User: The target is L-ribulose-5-phosphate 3-epimerase UlaE from bacterium 1XD42-8.

Target sequence: MNTVEKAKEIVMHIHSPYLQIYPDIGNITNAAVAEGKDVLLDLNSGFGSLVAMHLKETKPGQFRDMMYGEGHVNFSEAIKTAWTMGVRRFVTEFWYQENDDWKDDVLFSRIFISRLLNKEQKNHA

Starting minibinder: RDDLRRVAVINAGNYFVEIYRDDEDGYYVVVWRDRRGKILFIQIIFDDDDDAEDAIALILINDDQ

Here is the predicted structure of the unmutated complex.
Amino acid sequence: MNTVEKAKEIVMHIHSPYLQIYPDIGNITNAAVAEGKDVLLDLNSGFGSLVAMHLKETKPGQFRDMMYGEGHVNFSEAIKTAWTMGVRRFVTEFWYQENDDWKDDVLFSRIFISRLLNKEQKNHA
Amino acid sequence: RDDLRRVAVINAGNYFVEIYRDDEDGYYVVVWRDRRGKILFIQIIFDDDDDAEDAIALILINDDQ
């Protein structure tokens, strides 16, 4: 599911109050860039239906095999937008590249994203 | 030292899923492996829920590729 608008359309057709949207900002960014559309506008179109957000780094046309900071996703603005909409559950996702110690990659990813989440938590405390 | 404690291993068909908890900082790490044990991708859940199974169930429903 690569855009919030498409996911919302599916949820509305199913008529279930328990089915909600769980977007990946990397997939949304790549779809928006490919279509010449605004990432944050698409994200906002899901207001009221978003329960969580995946945070994956991407590059144009590439969805895997990179770490945070290497691509084109604006995580700061994505997290700020989602937080304003009431989203409080964030899940990182990165596809493993067979580094020597996966726990070091976990630590790097956690520090990278935690800084952004802590900023929003303080701003909205 | 290793701050991550393995709290579950789930058989998810073509994958198995290891769940770790960092008790000090209050987050979960989810490691997705293929049947050979190769790590495919890793997720970190920042919501400090008491029920890890609910957070993991939401991830499995989404099945992001």

Expert: All structures and outcomes here are computed predictions, not experimental measurements.

User: Binder D47 forms a salt bridge with target R89. Would the D47Y mutant bind less well than the starting design?

Expert: No, it is predicted to bind about as well, so the starting design remains the reference. Y47 lies against target R89 and V91, and that packing may offset the lost charge pairing.

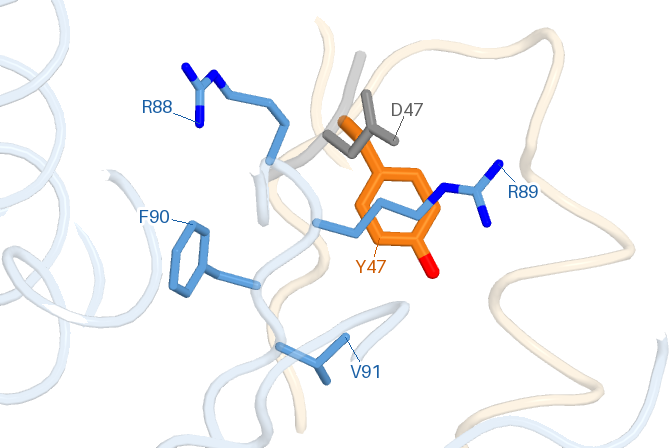
D47Y beside target R89 and V91, with the old side chain gray, the new one orange and target residues blue. In every panel, a dashed line is a polar contact in that particular model; the discussion ignores those that don't recur across predictions.

User: Binder L4 touches target W102 and K103, while N62 touches target Y22 and hydrogen-bonds to H54. Are L4M and N62S likely to hurt the interaction?

Expert: No, it probably stays the same, and neither is kept. M4 retains only W102, and S62 has no lasting contact. Binder D64 is no longer close to the target's acidic D24 and E93, which may compensate.

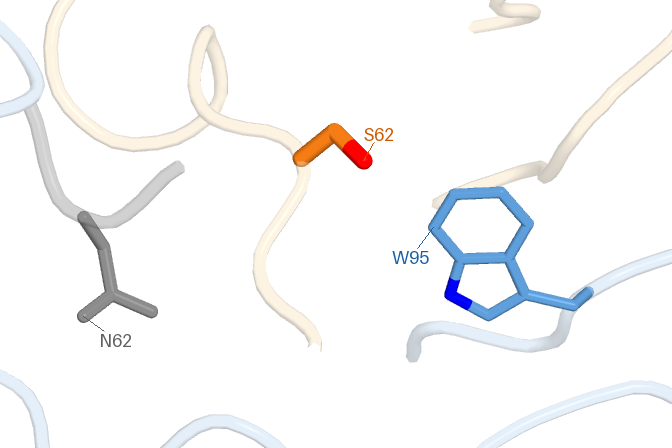
N62S with target W95, the old binder overlaid on the new pose.

User: Binder Y20 rests on target W102, and D54 grazes R89. D64 pairs with target K56 and hydrogen-bonds to N27 and H54, but sits near D24 and E93. Do Y20W, D54Q and D64A improve complementarity?

Expert: Yes, predicted binding improves, and this becomes the reference. W20 still touches W102, Q54 still grazes R89, and A64 makes no lasting contact. Relief of like-charge repulsion or the larger ring may help, but their effects cannot be separated.

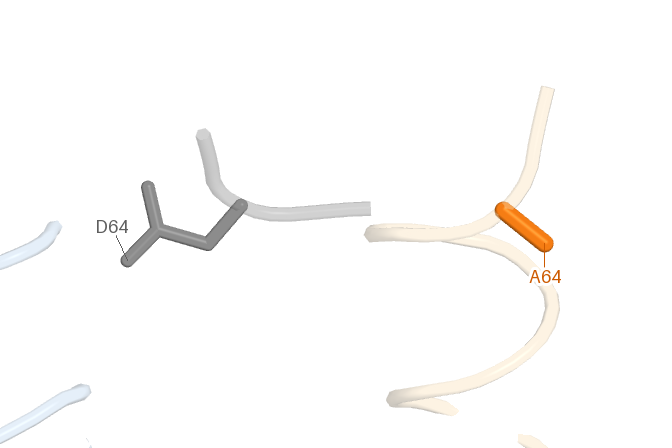
D64A, the old binder overlaid on the new pose, with no target residue near enough to draw.

User: Binder N62 now touches only target Y22. Would N62R bind less well than the reference?

Expert: No, it is predicted to bind better and is carried forward. R62 lies against target Y22 and H54, hydrogen-bonding to H54 and the Y22 backbone. Arginine's reach probably explains this, and its charge should suit the nearby acidic residues.

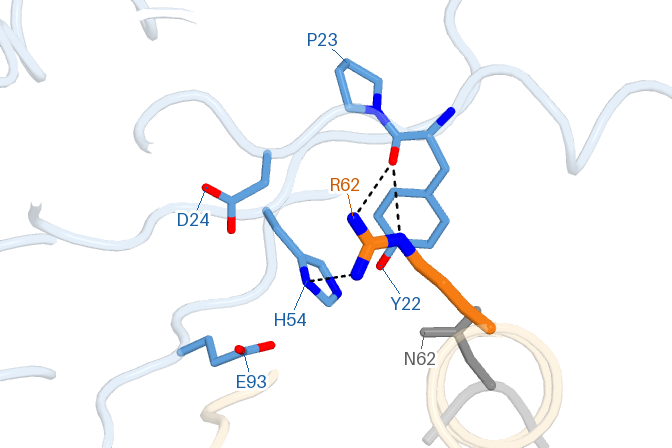
N62R among target Y22, D24, H54 and E93.

User: Binder L40 touches target W95 and makes a backbone hydrogen bond with Y96, while I61 touches target I14. Are L40A and I61V likely to weaken the interaction?

Expert: No, it probably stays the same, so the reference stands. A40 keeps both contacts, while V61 loses I14. Position 40 may contribute mainly through its backbone.

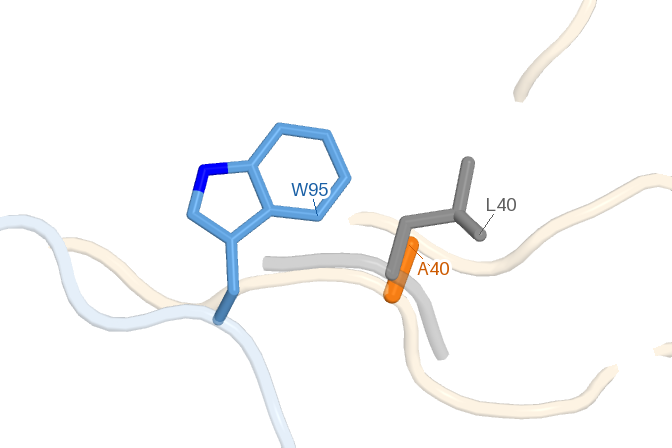
L40A beside target W95.

User: Binder I42 packs against target F94, W102 and V106. Q54 hydrogen-bonds to R89, L58 grazes I14, Y22 and R89, and R62 bonds to Y22 and H54. Do I42A, Q54D, L58V and R62D improve the fit?

Expert: No, modelled binding worsens, and they are dropped. A42 keeps only its backbone bond to F94, and D62 merely brushes H54. D54 forms a salt bridge with R89, and V58 touches Y22. Losing the helpful arginine is a plausible cause, though no mutation is isolated.

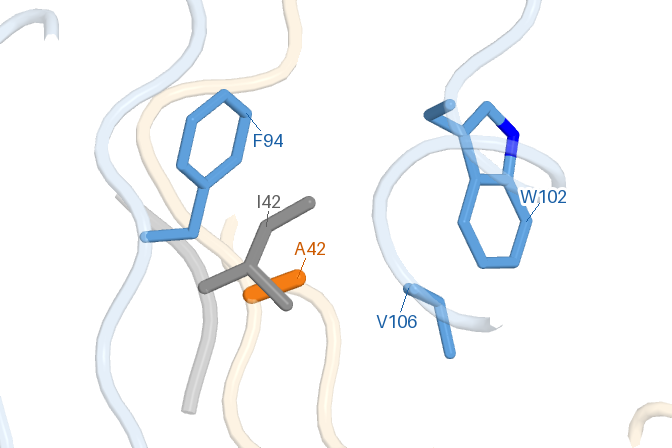
I42A near target F94, W102 and V106.

User: Binder V31 touches target W102. Q43 lies along target V91, T92 and E93, hydrogen-bonding to E93, and L60 has no lasting contact. Would a mutant with V31F, Q43L and L60V bind less well?

Expert: Yes, predicted binding is far worse, so the reference stays. F31 still touches W102, and V60 remains free of the target. L43 touches V91 and E93 but cannot hydrogen-bond through its side chain. Leaving that carboxylate beside a hydrocarbon may be costly, and the bulky F31 could contribute too.

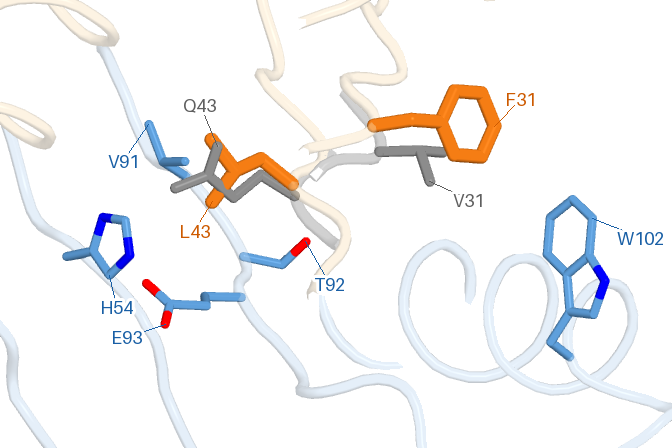
Q43L and V31F with target V91, T92, E93 and W102.

User: Binder R1 forms salt bridges with target D101 and D104, Y27 touches R110, and L40 contacts W95 and Y96. Are R1K, Y27F and L40Q likely to do harm?

Expert: No, the interaction is expected to stay about the same, and none is kept. K1 loses the bridges and just brushes target L107, while F27 and Q40 preserve the old contacts. The terminal charge pairs and the tyrosine hydroxyl therefore seem dispensable.

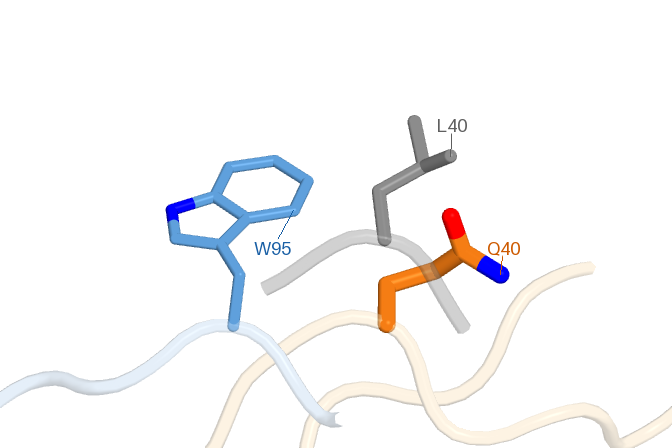
L40Q beside target W95.

User: Binder V29 touches target V106, I45 grazes V91, and E53 and L60 have no stable target contacts. Do V29F, I45V, E53K and L60A improve complementarity?

Expert: No, computed binding worsens, and the reference holds. F29 touches both W102 and V106, V45 packs against V91, and K53 and A60 still make no contact. Binder L4 loses W102, perhaps crowded by the new ring, but the contacts give no clear explanation.

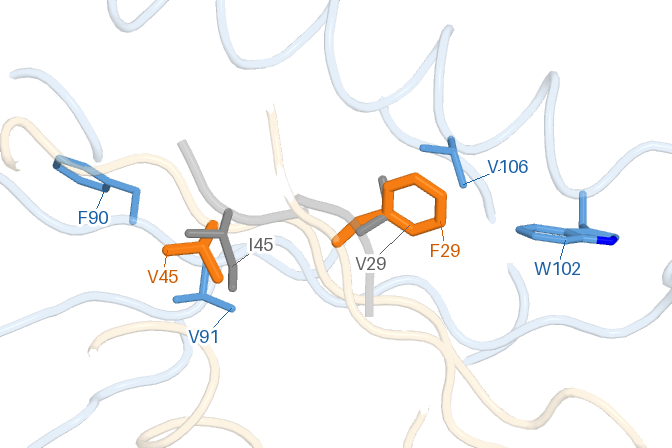
V29F and I45V with target V91, W102 and V106.

User: Binder A8 has no lasting contact, D47 and Q54 bond to target R89, and L58 grazes I14, Y22 and R89. Would A8F, D47L, Q54D and L58V together bind less well?

Expert: Yes, less well in the prediction, so they are discarded. F8 reaches target V4, and V58 touches L19 and Y22. L47 only packs against R89, D54 hardly reaches it, and binder A55 loses it. Removing R89's polar partners together may cost more than replacing D47 alone, though the other mutations could matter.

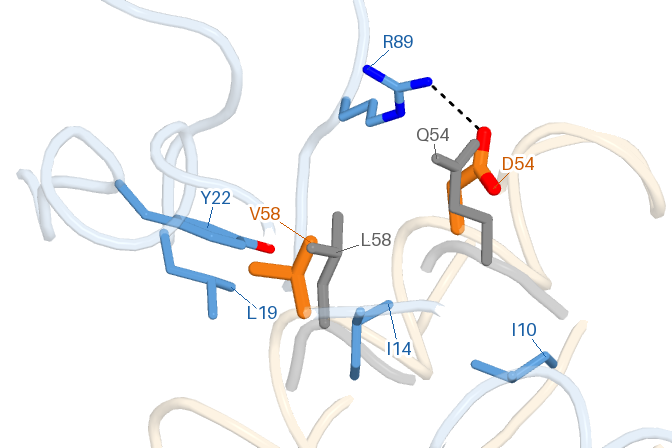
L58V and Q54D near target L19, Y22 and R89.

User: Binder L4 touches target W102 and K103, while I42 packs against F94, W102 and V106. Are L4F and I42S likely to hurt?

Expert: No, they should actually help, and this mutant is the new reference. F4 spreads across W102, K103, V106 and L107 on the target helix. S42 gives up the old packing but keeps the F94 backbone bond, and it touches and hydrogen-bonds to target Y96. The broader ring, the new polar bond or both may be responsible.

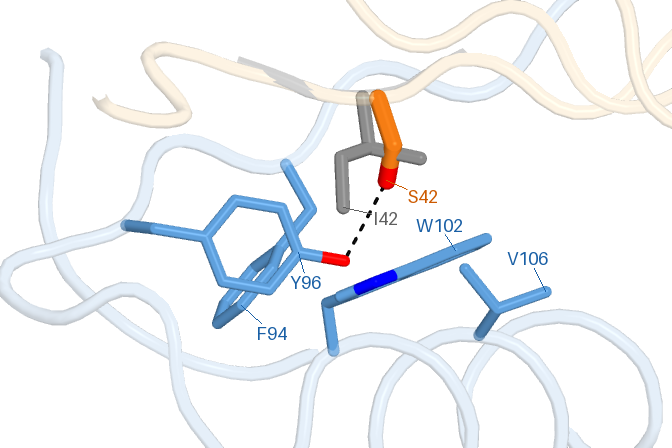
I42S with target F94, Y96, W102 and V106.

User: Binder A55 rests against target R89. Does A55T improve the fit?

Expert: No, predicted binding is essentially unchanged, so A55 stays. T55 hydrogen-bonds to R89, but binder F46 loses its backbone bond and packing with target F90. The gain and loss may cancel.

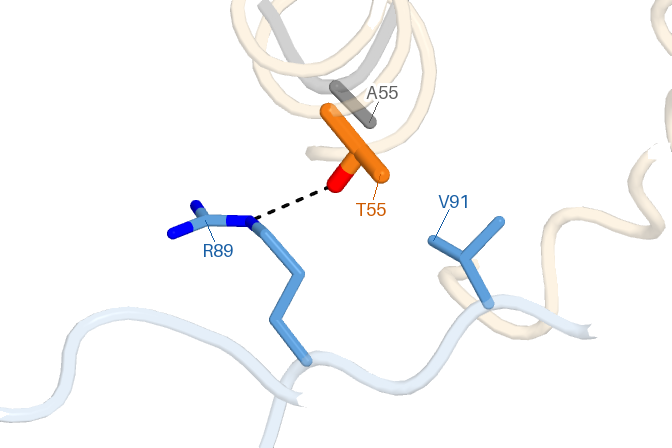
A55T near target R89 and V91.

User: Binder Q43 packs along target V91, T92 and E93 and hydrogen-bonds to E93. Would Q43H bind less well?

Expert: Yes, it is predicted to bind less well and is not kept. H43 touches the same residues without the E93 hydrogen bond, and binder F46 loses target F90 and R110. As with leucine, the missing bond is a likely cause: flexible glutamine may place its donor where a rigid ring does not.

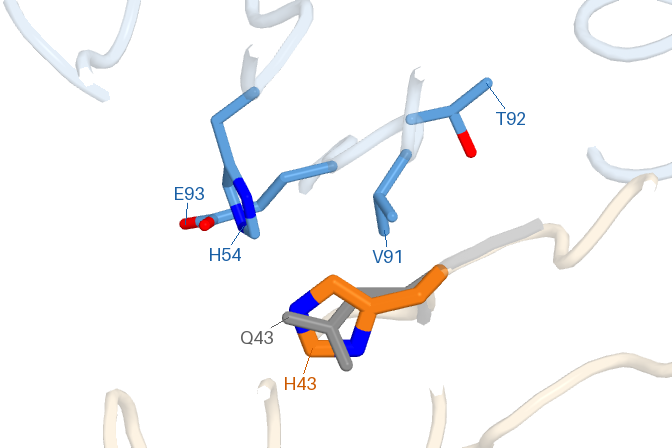
Q43H beside target V91, T92 and E93.

User: Binder D2, A12 and Y15 have no stable target contacts, and F41 touches target E93 and W95. Are D2H, A12L, Y15R and F41S likely to hurt the interaction?

Expert: No, they are expected to help, and all are carried forward. H2 touches target L107, S41 keeps only W95, and L12 and R15 make no lasting contact. Binder V29 also gains target W102. Fuller coverage of the target helix may contribute, but no single mutation can be credited.

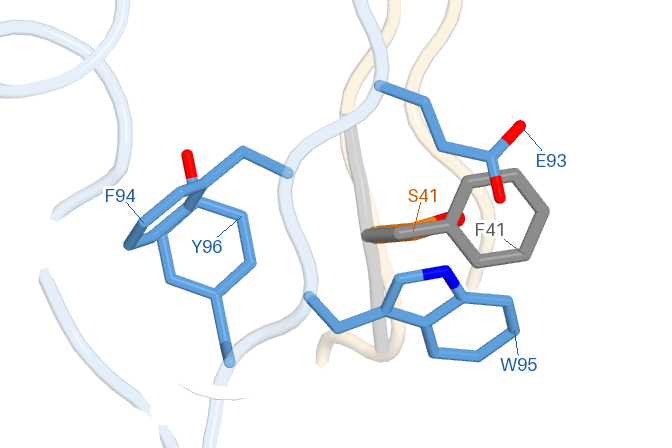
F41S beside target E93 and W95.

User: Binder Q43 hydrogen-bonds to target E93, A55 touches R89, and L58 touches Y22. Do Q43H, A55T and L58E improve complementarity?

Expert: No, modelled binding worsens, so the reference stays. H43 bonds to the target T92 backbone instead of E93. T55 hydrogen-bonds to R89, and E58 trades Y22 for a salt bridge with R89. Binder L40 and D48 lose target W95 and R88, respectively. The new bonds apparently fail to offset these losses.

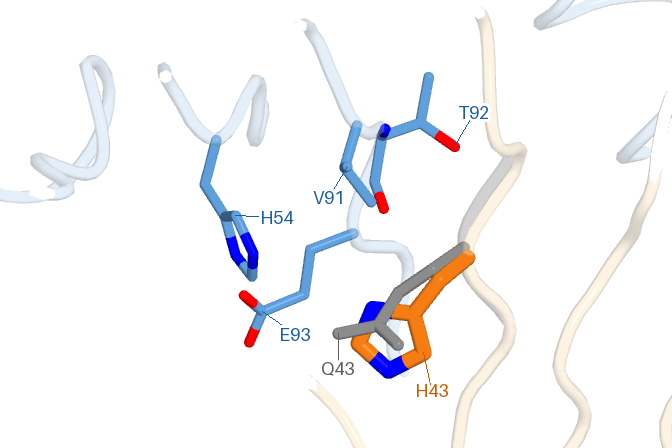
Q43H with target V91, T92 and E93.

User: Binder A55 still touches target R89. Would A55T alone bind less well than the current reference?

Expert: Yes, less well according to the prediction, and it is dropped. T55 touches and hydrogen-bonds to R89, but binder F46 again loses target F90, and D47 stops packing against R89. The branched side chain may disturb the neighboring strand pairing. The contacts do not fully explain why it was neutral earlier.

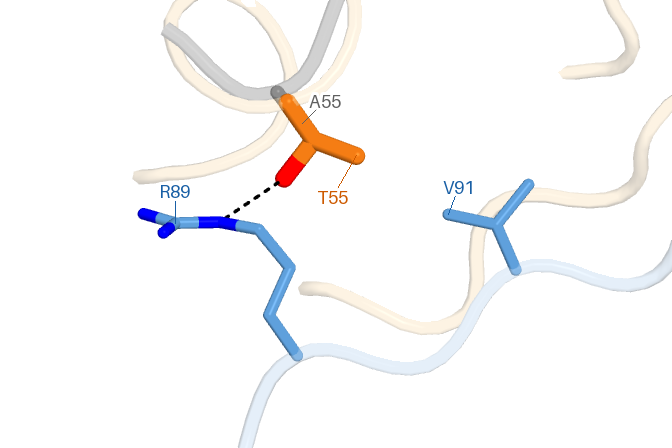
A55T beside target R89 and V91.

User: Which design comes out best?

Expert: The last reference, combining D2H, L4F, A12L, Y15R, Y20W, F41S, I42S, D54Q, N62R and D64A. It is predicted to bind far better than the start, with a confidently modelled interface.

Final sequence: RHDFRRVAVINLGNRFVEIWRDDEDGYYVVVWRDRRGKILSSQIIFDDDDDAEQAIALILIRDAQ

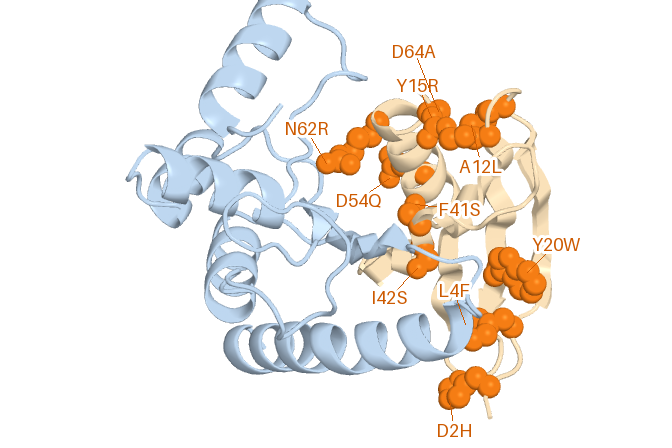
The final complex, with the target pale blue, the binder pale orange and side chains that differ from the start as orange spheres.

User: What does this target want from a binder?

Expert: The predictions favor a binder strand paired along the target's strand, with binder positions 40, 42, 44 and 46 making backbone hydrogen bonds to target Y96, F94, T92 and F90. Side chains at 40 can vary, and serine is accommodated at 41 and 42. I44 and F46 provide hydrophobic packing against the target helix around R110, though neither is varied here.

Around target W102, V106 and L107, the favored design places aromatic F4 and W20 beside the smaller V29 and V31. The F4 and W20 gains come only in combination with other mutations.

The clearest single preferences are glutamine at binder 43, hydrogen-bonding to target E93, and arginine at 62, reaching target Y22 and H54. Target R89 seems best served by polar partners such as binder D47 and Q54, with a small alanine at 55.

The predictions argue against leucine or histidine at 43 and threonine at 55. Less certainly, they disfavor acidic residues at 62 or 64 and phenylalanine at 29 or 31. Extra bonds to R89 bring no predicted gain when the strand pairing suffers.